Nanobody design against a Vibrio vulnificus recombinase family protein

The target is a recombinase family protein from Vibrio vulnificus, possibly a single domain of it. All structures and effects on binding described here are inferred by computation, and none has been observed.

Target sequence: MKLGLIADDRDRDIQMRALCPVCDEVVVGDMTLLLSRLSPSDVVLVWRIDKLGRSLDELSKRIKDVHSAGAEVRFLHEHVSSRDLEVSQLIEVMRKLEV

Starting nanobody: QVQLQESGGGLVQPGGSLRLSCAASGFTVSNSYVGWFRQAPGKEREFVAASYSDYGVTNYADSVKGRFTISTDNAKNTVYLQMNSLNSGDTAVYYCAANNGRIIPIRGSGDYAYWGQGTQVTVSS

Folding the sequences together gives this model.
């Protein structure tokens, strides 16, 4: 299943327009609800990296939670996946530097 | 206070047409996932069609594809179900329903928080 996650913020409309064509369902603003719906091999679609988390700690934790459910995150704007080695390494380095 | 009111049901001959209306208040239909369900006596309520018109999303049950068309009139805040080529299997109470916006079921029937009272459609044999 392809599950969209949108931040319930001023960019709601552009997130919905990006995700509706490619998702089976979209969860609005609730990471706990998203995680409860995940099955192994599901894909979480997010419009832009900053819409998954507002800090590097939050981003890192949420990616780990998705991976623990056997799923991955794909970011449409950046055209990358949370399982891409370069993305994972960059996020972890930035979190350790607390950028 | 969300309210949904169906209208347009009635008695129709096989092969005939009806147009159902769902007038909504308390929310904007074009920015909501709004659908139609139906329930025949002794059967489970089944999904018919849904739309999220601001984002160009429509879904139809296989049993109605090509015969039914969902549409919206944003000025009247109303969702329509155009039903063509009706047969006896379409006899049911038709309900309008709206999703609460937490999980939007882009493909499929999903969960619906708000329901209308229903309108009877009867296709005479």
């Amino acid at each position: 299943m392809k599950l969209g996650l949108i931040a319930d913020d001023r960019d709601r409309d552009i997130q919905m327009r990006a995700l509706c064509p490619v998702c089976d369902e979209v969860v609005v603003g609730d990471m706990t609800l998203l995680l409860s719906r995940l099955s192994p091999s599901d894909v979480v679609l997010v419009w832009r990296i900053d819409k998954l988390g507002r800090s590097l700690d939050e981003l890192s934790k949420r990616i780990k939670d998705v991976h623990s459910a056997g799923a991955e995150v794909r970011f449409l704007h950046e055209h990358v996946s949370s399982r891409d080695l370069e993305v994972s390494q960059l996020i972890e380095v930035m979190r350790k530097l607390e950028v | 206070q969300v309210q949904l009111q169906e209208s347009g049901g009635g008695l129709v001959q096989p092969g005939g047409s009806l147009r159902l209306s769902c007038a909504a208040s308390g929310f904007t239909v074009s920015n909501s996932y709004v659908g139609w369900f139906r329930q025949a006596p002794g059967k489970e309520r089944e999904f018919v069609a849904a739309s999220y018109s601001d984002y160009g999303v429509t879904n139809y049950a296989d049993s109605v594809k090509g015969r039914f068309t969902i549409s919206t009139d944003n000025a009247k805040n109303t969702v329509y179900l155009q039903m063509n080529s009706l047969n006896s299997g379409d006899t049911a109470v038709y309900y309008c329903a709206a999703n609460n916006g937490r999980i939007i079921p882009i493909r499929g029937s999903g969960d619906y928080a708000y329901w209308g009272q229903g309108t009877q459609v009867t296709v005479s044999s």

Numbering runs sequentially along each chain. The site on the target comprises a helix bearing Arg12, Asp13, Met16, Arg17 and Cys20, a loop from Pro21 to Asp24, a strand from Glu25 to Val28, and a second helix bearing Leu33 and Arg37. The starting binder meets the first helix with Tyr52, Asp54, Tyr55 and Val57 of CDR2. Its CDR3 runs along the loop and strand, forming backbone hydrogen bonds through Arg102, Ile104, Ile106 and Arg107.

Each mutant is built on and compared with the template, meaning the best design up to that point.

Mutant 1. With S32A, computed binding goes up. Neither serine nor alanine holds a steady contact with the target from this CDR1 position, so the contacts do not explain the gain. Removing the hydroxyl may subtly affect how the loop sits. This mutant becomes the template.

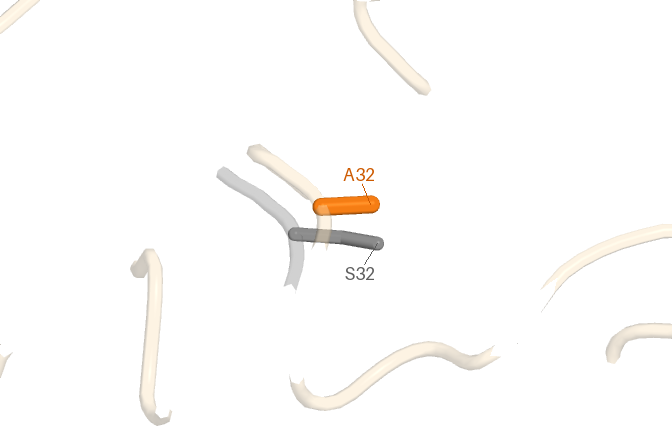
S32A, with no target residue near enough to draw; close-ups show the old side chain in gray, the new in orange and target residues in blue. Dashes in these pictures mark polar contacts in a single prediction; a bond that most other predictions lack is treated as absent in the text.

Mutant 2. R102G sends computed binding down sharply. In CDR3, Arg102 pairs its backbone with target Val28, forms a salt bridge with target Asp30 and rests against target Leu33, whereas glycine only grazes the area. In CDR2, Tyr55 moves its hydrogen bond from target Asp13 to Arg12, displacing the one made by binder Tyr52. Glycine may be too flexible to hold this end of the strand pairing.

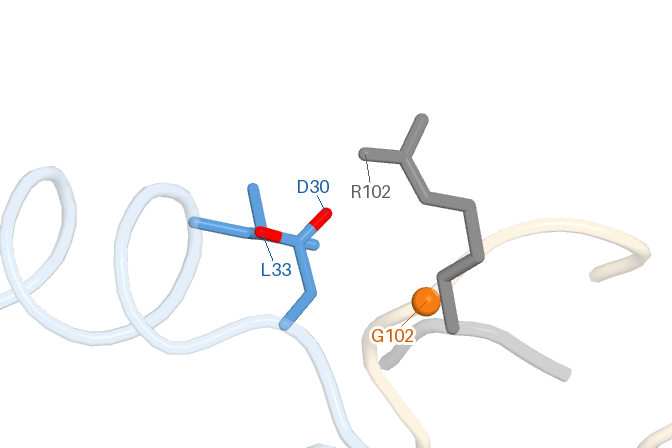
R102G beside target Asp30 and Leu33.

Mutant 3. For N31D + R102D, computed binding goes down a long way, and the binder cannot be placed reliably. Its Asn31, in CDR1, only brushes target Arg12 in the template. Aspartate at 102 would face target Asp30 with a like charge, which is a plausible cause, though the pair does not isolate it.

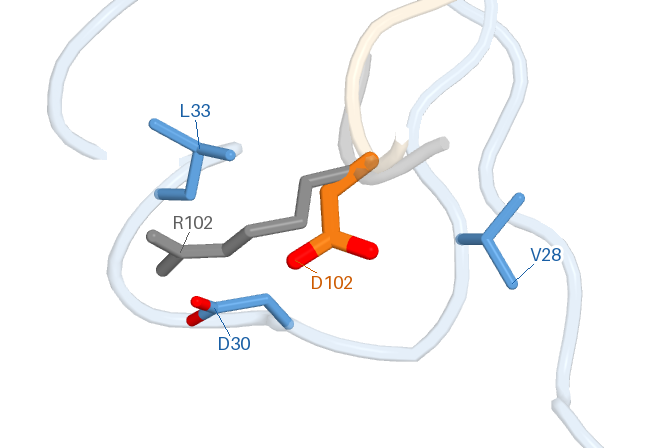
R102D with target Val28, Asp30 and Leu33.

Mutant 4. I103L + R107D brings computed binding steeply down and leaves no dependable model of the complex. The template's Ile103 lies against target Glu25, Leu33 and Arg37. Its Arg107 bonds to the backbones of target Cys23 and Asp24 and forms a salt bridge with the latter. Charge reversal beside Asp24 could be repulsive, but leucine's different branching may also matter.

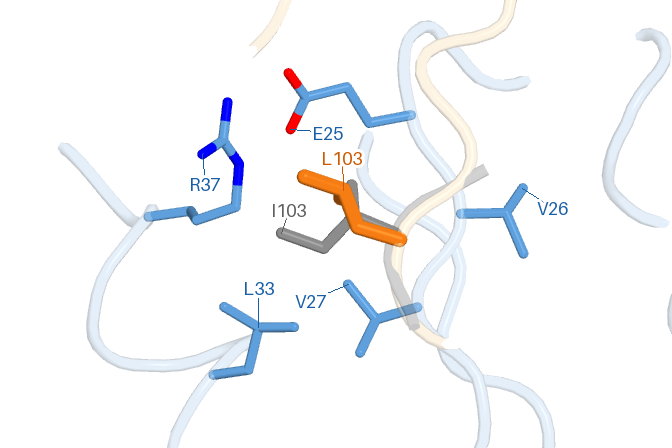
I103L among target Glu25, Val26, Val27, Leu33 and Arg37.

Mutant 5. Computed binding goes down greatly with Y55W. The binder's Tyr55 hydrogen-bonds to target Asp13 and lies along Met16, Arg17 and Cys20. Tryptophan settles instead against target Ile6, Arg12, Met16 and Val28, while binder Tyr52 loses its bond to target Arg12. The larger ring, lacking a hydroxyl, seems to find hydrophobic contact at the expense of the original fit on the helix.

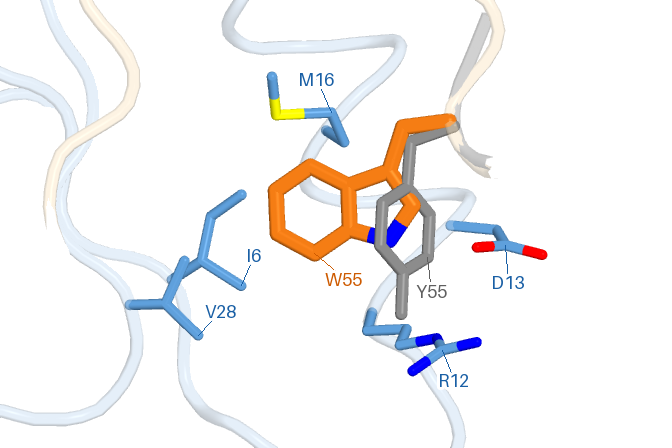
Y55W near target Ile6, Arg12, Asp13, Met16 and Val28, with the old binder overlaid on the new pose.

Mutant 6. G108N takes computed binding far down. Gly108 of CDR3 has no steady contact, and asparagine adds a hydrogen bond to target Glu25. However, binder Tyr55 gives up target Asp13 and Arg17 contacts and bonds to Arg12, which binder Tyr52 releases. A side chain at 108 may shift the binder enough to outweigh the added bond.

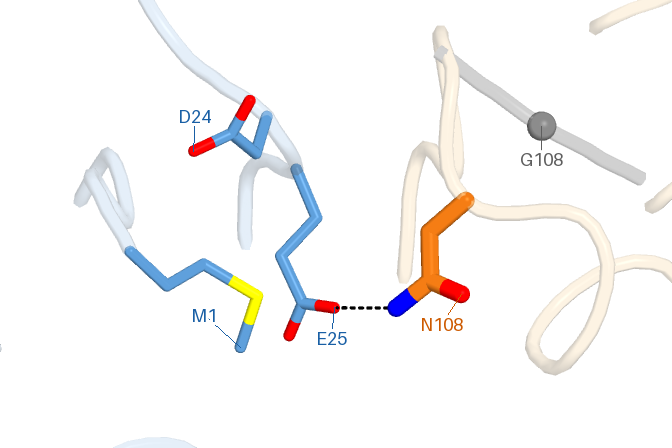
G108N next to target Met1, Asp24 and Glu25.

Mutant 7. With D111G, computed binding goes down heavily and the binder's placement becomes uncertain. Asp111 makes no steady contact with the target, so no lost contact accounts for this. It may support the shape of CDR3, or offer a favorable charge near target Arg37.

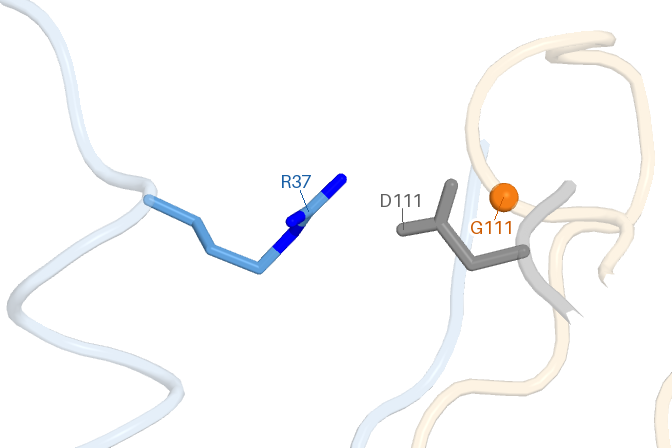
D111G near target Arg37.

Mutant 8. S30R makes computed binding go down. Neither the old serine nor the new arginine engages the target steadily from CDR1, and the contacts leave the decline unexplained. The template still carries only S32A.

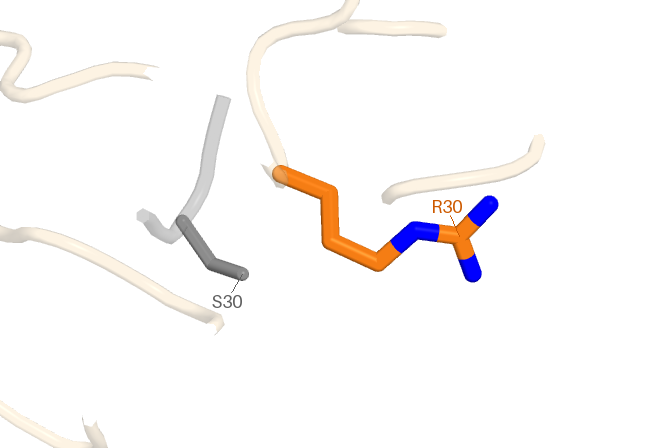
S30R, with no target residue close enough to be shown.

Mutant 9. For Y52I + R102L, computed binding goes up. Isoleucine at 52 gives up the tyrosine's hydrogen bond to target Arg12 and its contact with Met16. Leucine at 102 drops the salt bridge to target Asp30 and the contact with Leu33, but keeps the backbone bond to Val28. Read alongside R102G, this suggests that backbone pairing matters more at 102 than positive charge. The contacts do not explain the gain itself, and neither change can be credited alone. Both join S32A in the template.

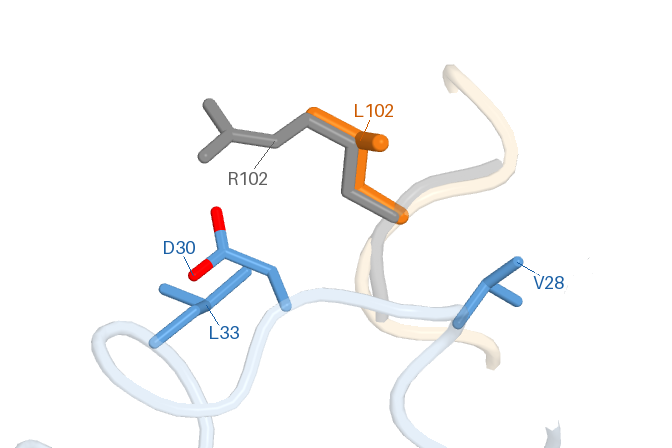
R102L with target Val28, Asp30 and Leu33.

Mutant 10. When G108N is made on the new template, computed binding goes down sharply. Asparagine again bonds to target Glu25, and binder Tyr55 again trades target Asp13 for Arg12. Binder Asp54 also loses its backbone hydrogen bond to target Arg17. The penalty therefore does not appear to depend on having Tyr52 or Arg102 in the binder.

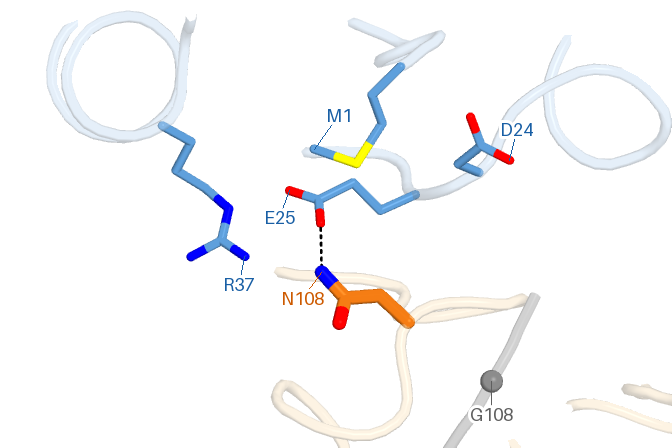
G108N with target Met1, Asp24, Glu25 and Arg37.

Mutant 11. G108N + S109G drives computed binding a long way down. Position 109 has no steady target contact as serine or glycine. Asn108 still reaches target Glu25, and CDR2 still loses the bonds from Tyr55 to target Asp13 and from Asp54 to target Arg17. A glycine next door evidently cannot replace the one at 108.

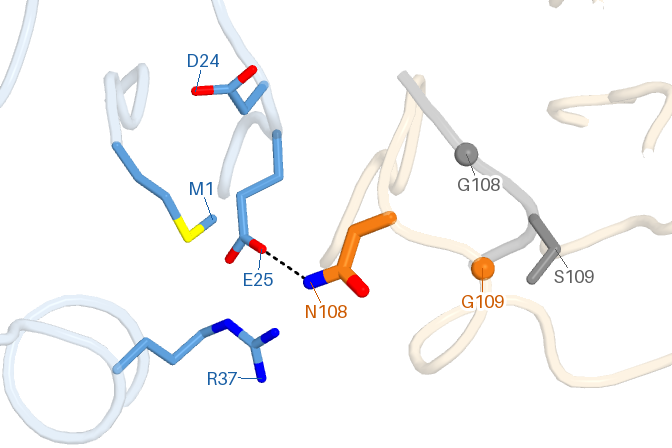
G108N + S109G near target Met1, Asp24, Glu25 and Arg37.

Mutant 12. D111G, on the current template, sends computed binding steeply down. As before, the aspartate has no steady target contact, yet without it no reliable pose emerges. The repeat strengthens the case for an indirect role.

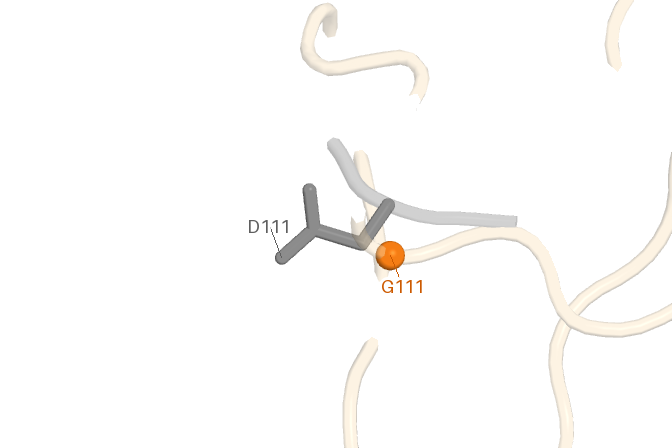
D111G, with the mutant overlaid on the earlier design's pose and no target residue near enough to draw.

Mutant 13. With N31D + D111G, computed binding goes down. Position 31 makes no steady contact as either residue, and Gly111 just grazes target Glu25 and Arg37. Binder Gly108 gains a backbone bond to target Asp24, but CDR2 loses its bonds to target Asp13 and Arg17. The drop is smaller than with D111G alone, so Asp31 may partly compensate, perhaps by restoring net charge.

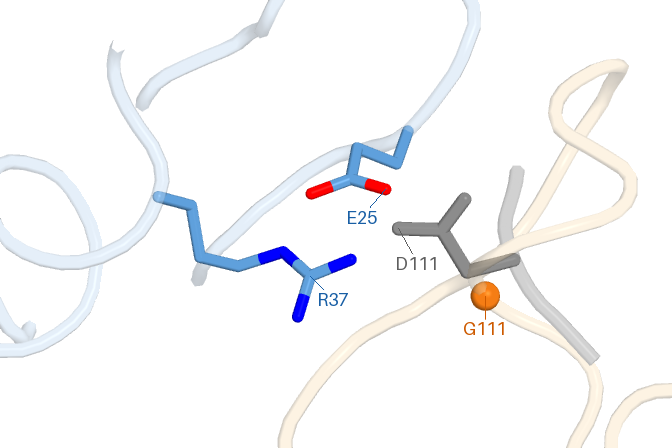
D111G near target Glu25 and Arg37, with the old binder overlaid on the new pose.

Mutant 14. Computed binding goes far down for I103M + I106Y, and no trustworthy pose remains. The template's Ile103 meets target Glu25, Leu33 and Arg37, while its Ile106 fits against target Cys20 and Asp24 to Val26. Isoleucine's β-branching favors an extended backbone, and both replacements lack it. Tyrosine may also be too bulky, but the two effects cannot be separated.

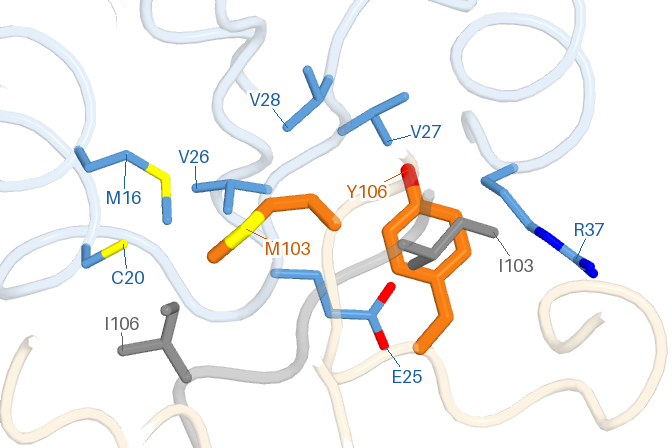
I103M + I106Y with target Met16, Cys20, Glu25 to Val28 and Arg37.

Mutant 15. N100V + D111G pushes computed binding down greatly, leaving the binder without a convincing position. Neither CDR3 residue contacts the target steadily in the template. D111G behaves this way alone, so the result says only that valine at 100 does not rescue it.

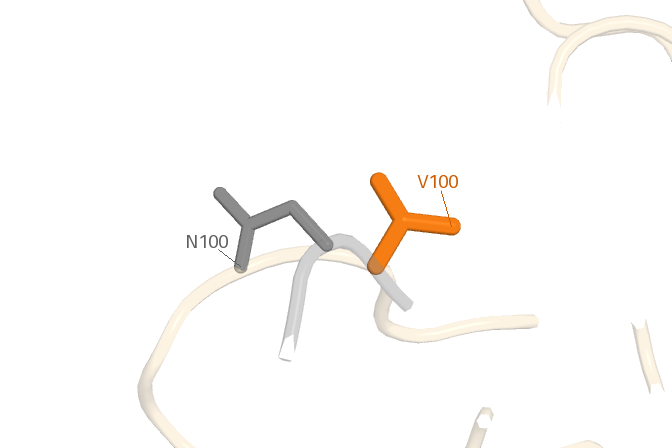
N100V, with no target residue within drawing range.

Mutant 16. With D54I + I106L, computed binding goes down sharply. Binder position 54 loses its backbone bond to target Arg17. Leu106 keeps the isoleucine's contacts, including the backbone bond to target Asp24, and adds target Cys23. Elsewhere, binder Tyr55 comes away from target Cys20, Ile103 from target Glu25 and Ile104 from target Val28. The local contacts point more toward D54I, but neither change is tested alone.

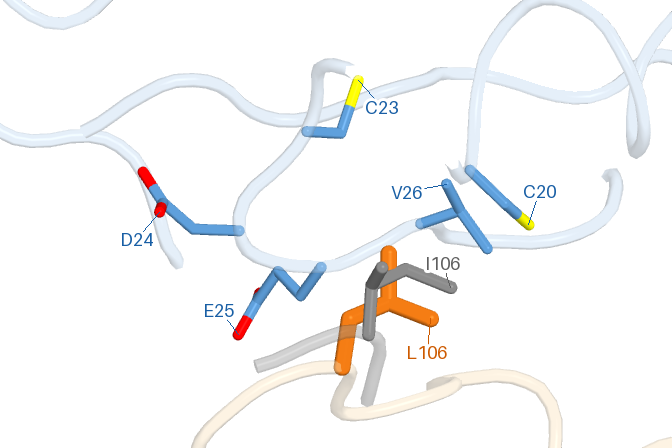
I106L against target Cys20 and Cys23 to Val26.

Mutant 17. N100V by itself makes computed binding go down. Neither side chain contacts the target steadily, but binder Ile103 loses touch with target Glu25. Asn100 may help position the stretch of CDR3 that follows it.

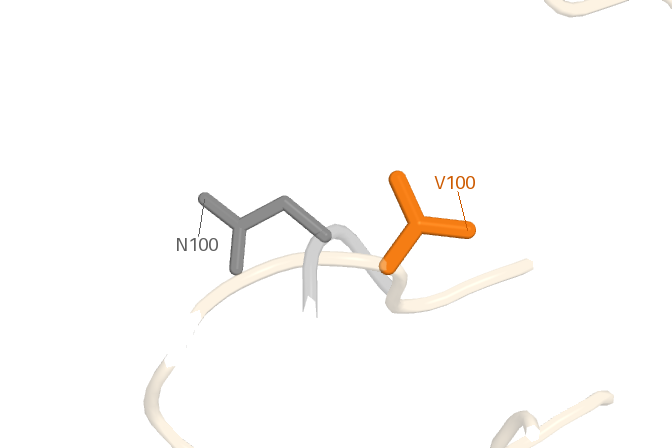
N100V, with no target residue close enough to appear.

The best design overall is mutant 9, which carries S32A + Y52I + R102L. Its computed binding is higher than that of the starting nanobody, and its interface is predicted with moderate confidence.

Final sequence: QVQLQESGGGLVQPGGSLRLSCAASGFTVSNAYVGWFRQAPGKEREFVAASISDYGVTNYADSVKGRFTISTDNAKNTVYLQMNSLNSGDTAVYYCAANNGLIIPIRGSGDYAYWGQGTQVTVSS

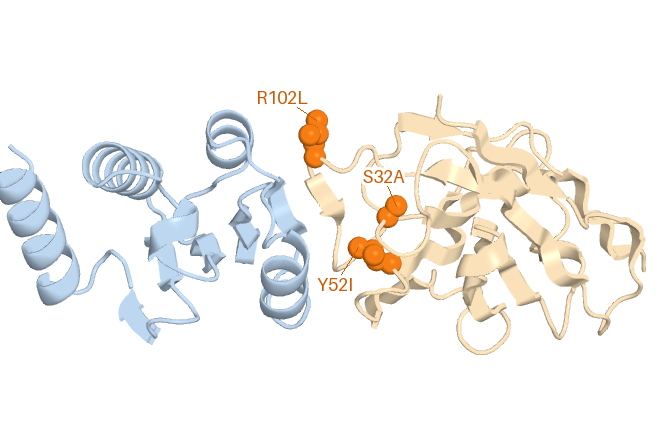
The whole final complex, with the target pale blue, the binder pale orange and the side chains changed by S32A + Y52I + R102L as orange spheres.

For this target, the predictions favor a CDR3 that pairs with the exposed strand, with binder Leu102 bonding to the backbone of target Val28, Ile104 to Val26, and Ile106 and Arg107 to Asp24. Position 102 can take an uncharged side chain such as leucine, while glycine fares poorly and aspartate is suspect. Binder positions 103, 104 and 106 carry β-branched hydrophobic side chains that cover the strand and the neighboring helices. The isoleucines at 103 and 106 and the arginine at 107 are worth keeping, although they were replaced only in double mutants and 104 was never varied.

On the first target helix, the predictions favor binder Tyr55 bonded to Asp13, with binder Asp54 at Arg17 and binder Val57 at Cys20. Computed binding goes down in every mutant that loses the bond to Asp13, whereas the binder's Tyr52 can give way to isoleucine, at least alongside Leu102. Away from the steady contacts, the predictions favor binder Ser30, Ala32, Asn100, Gly108 and Asp111. They argue against tryptophan at 55, glycine at 111, and adding a hydrogen bond at 108 at the cost of CDR2's fit on the helix.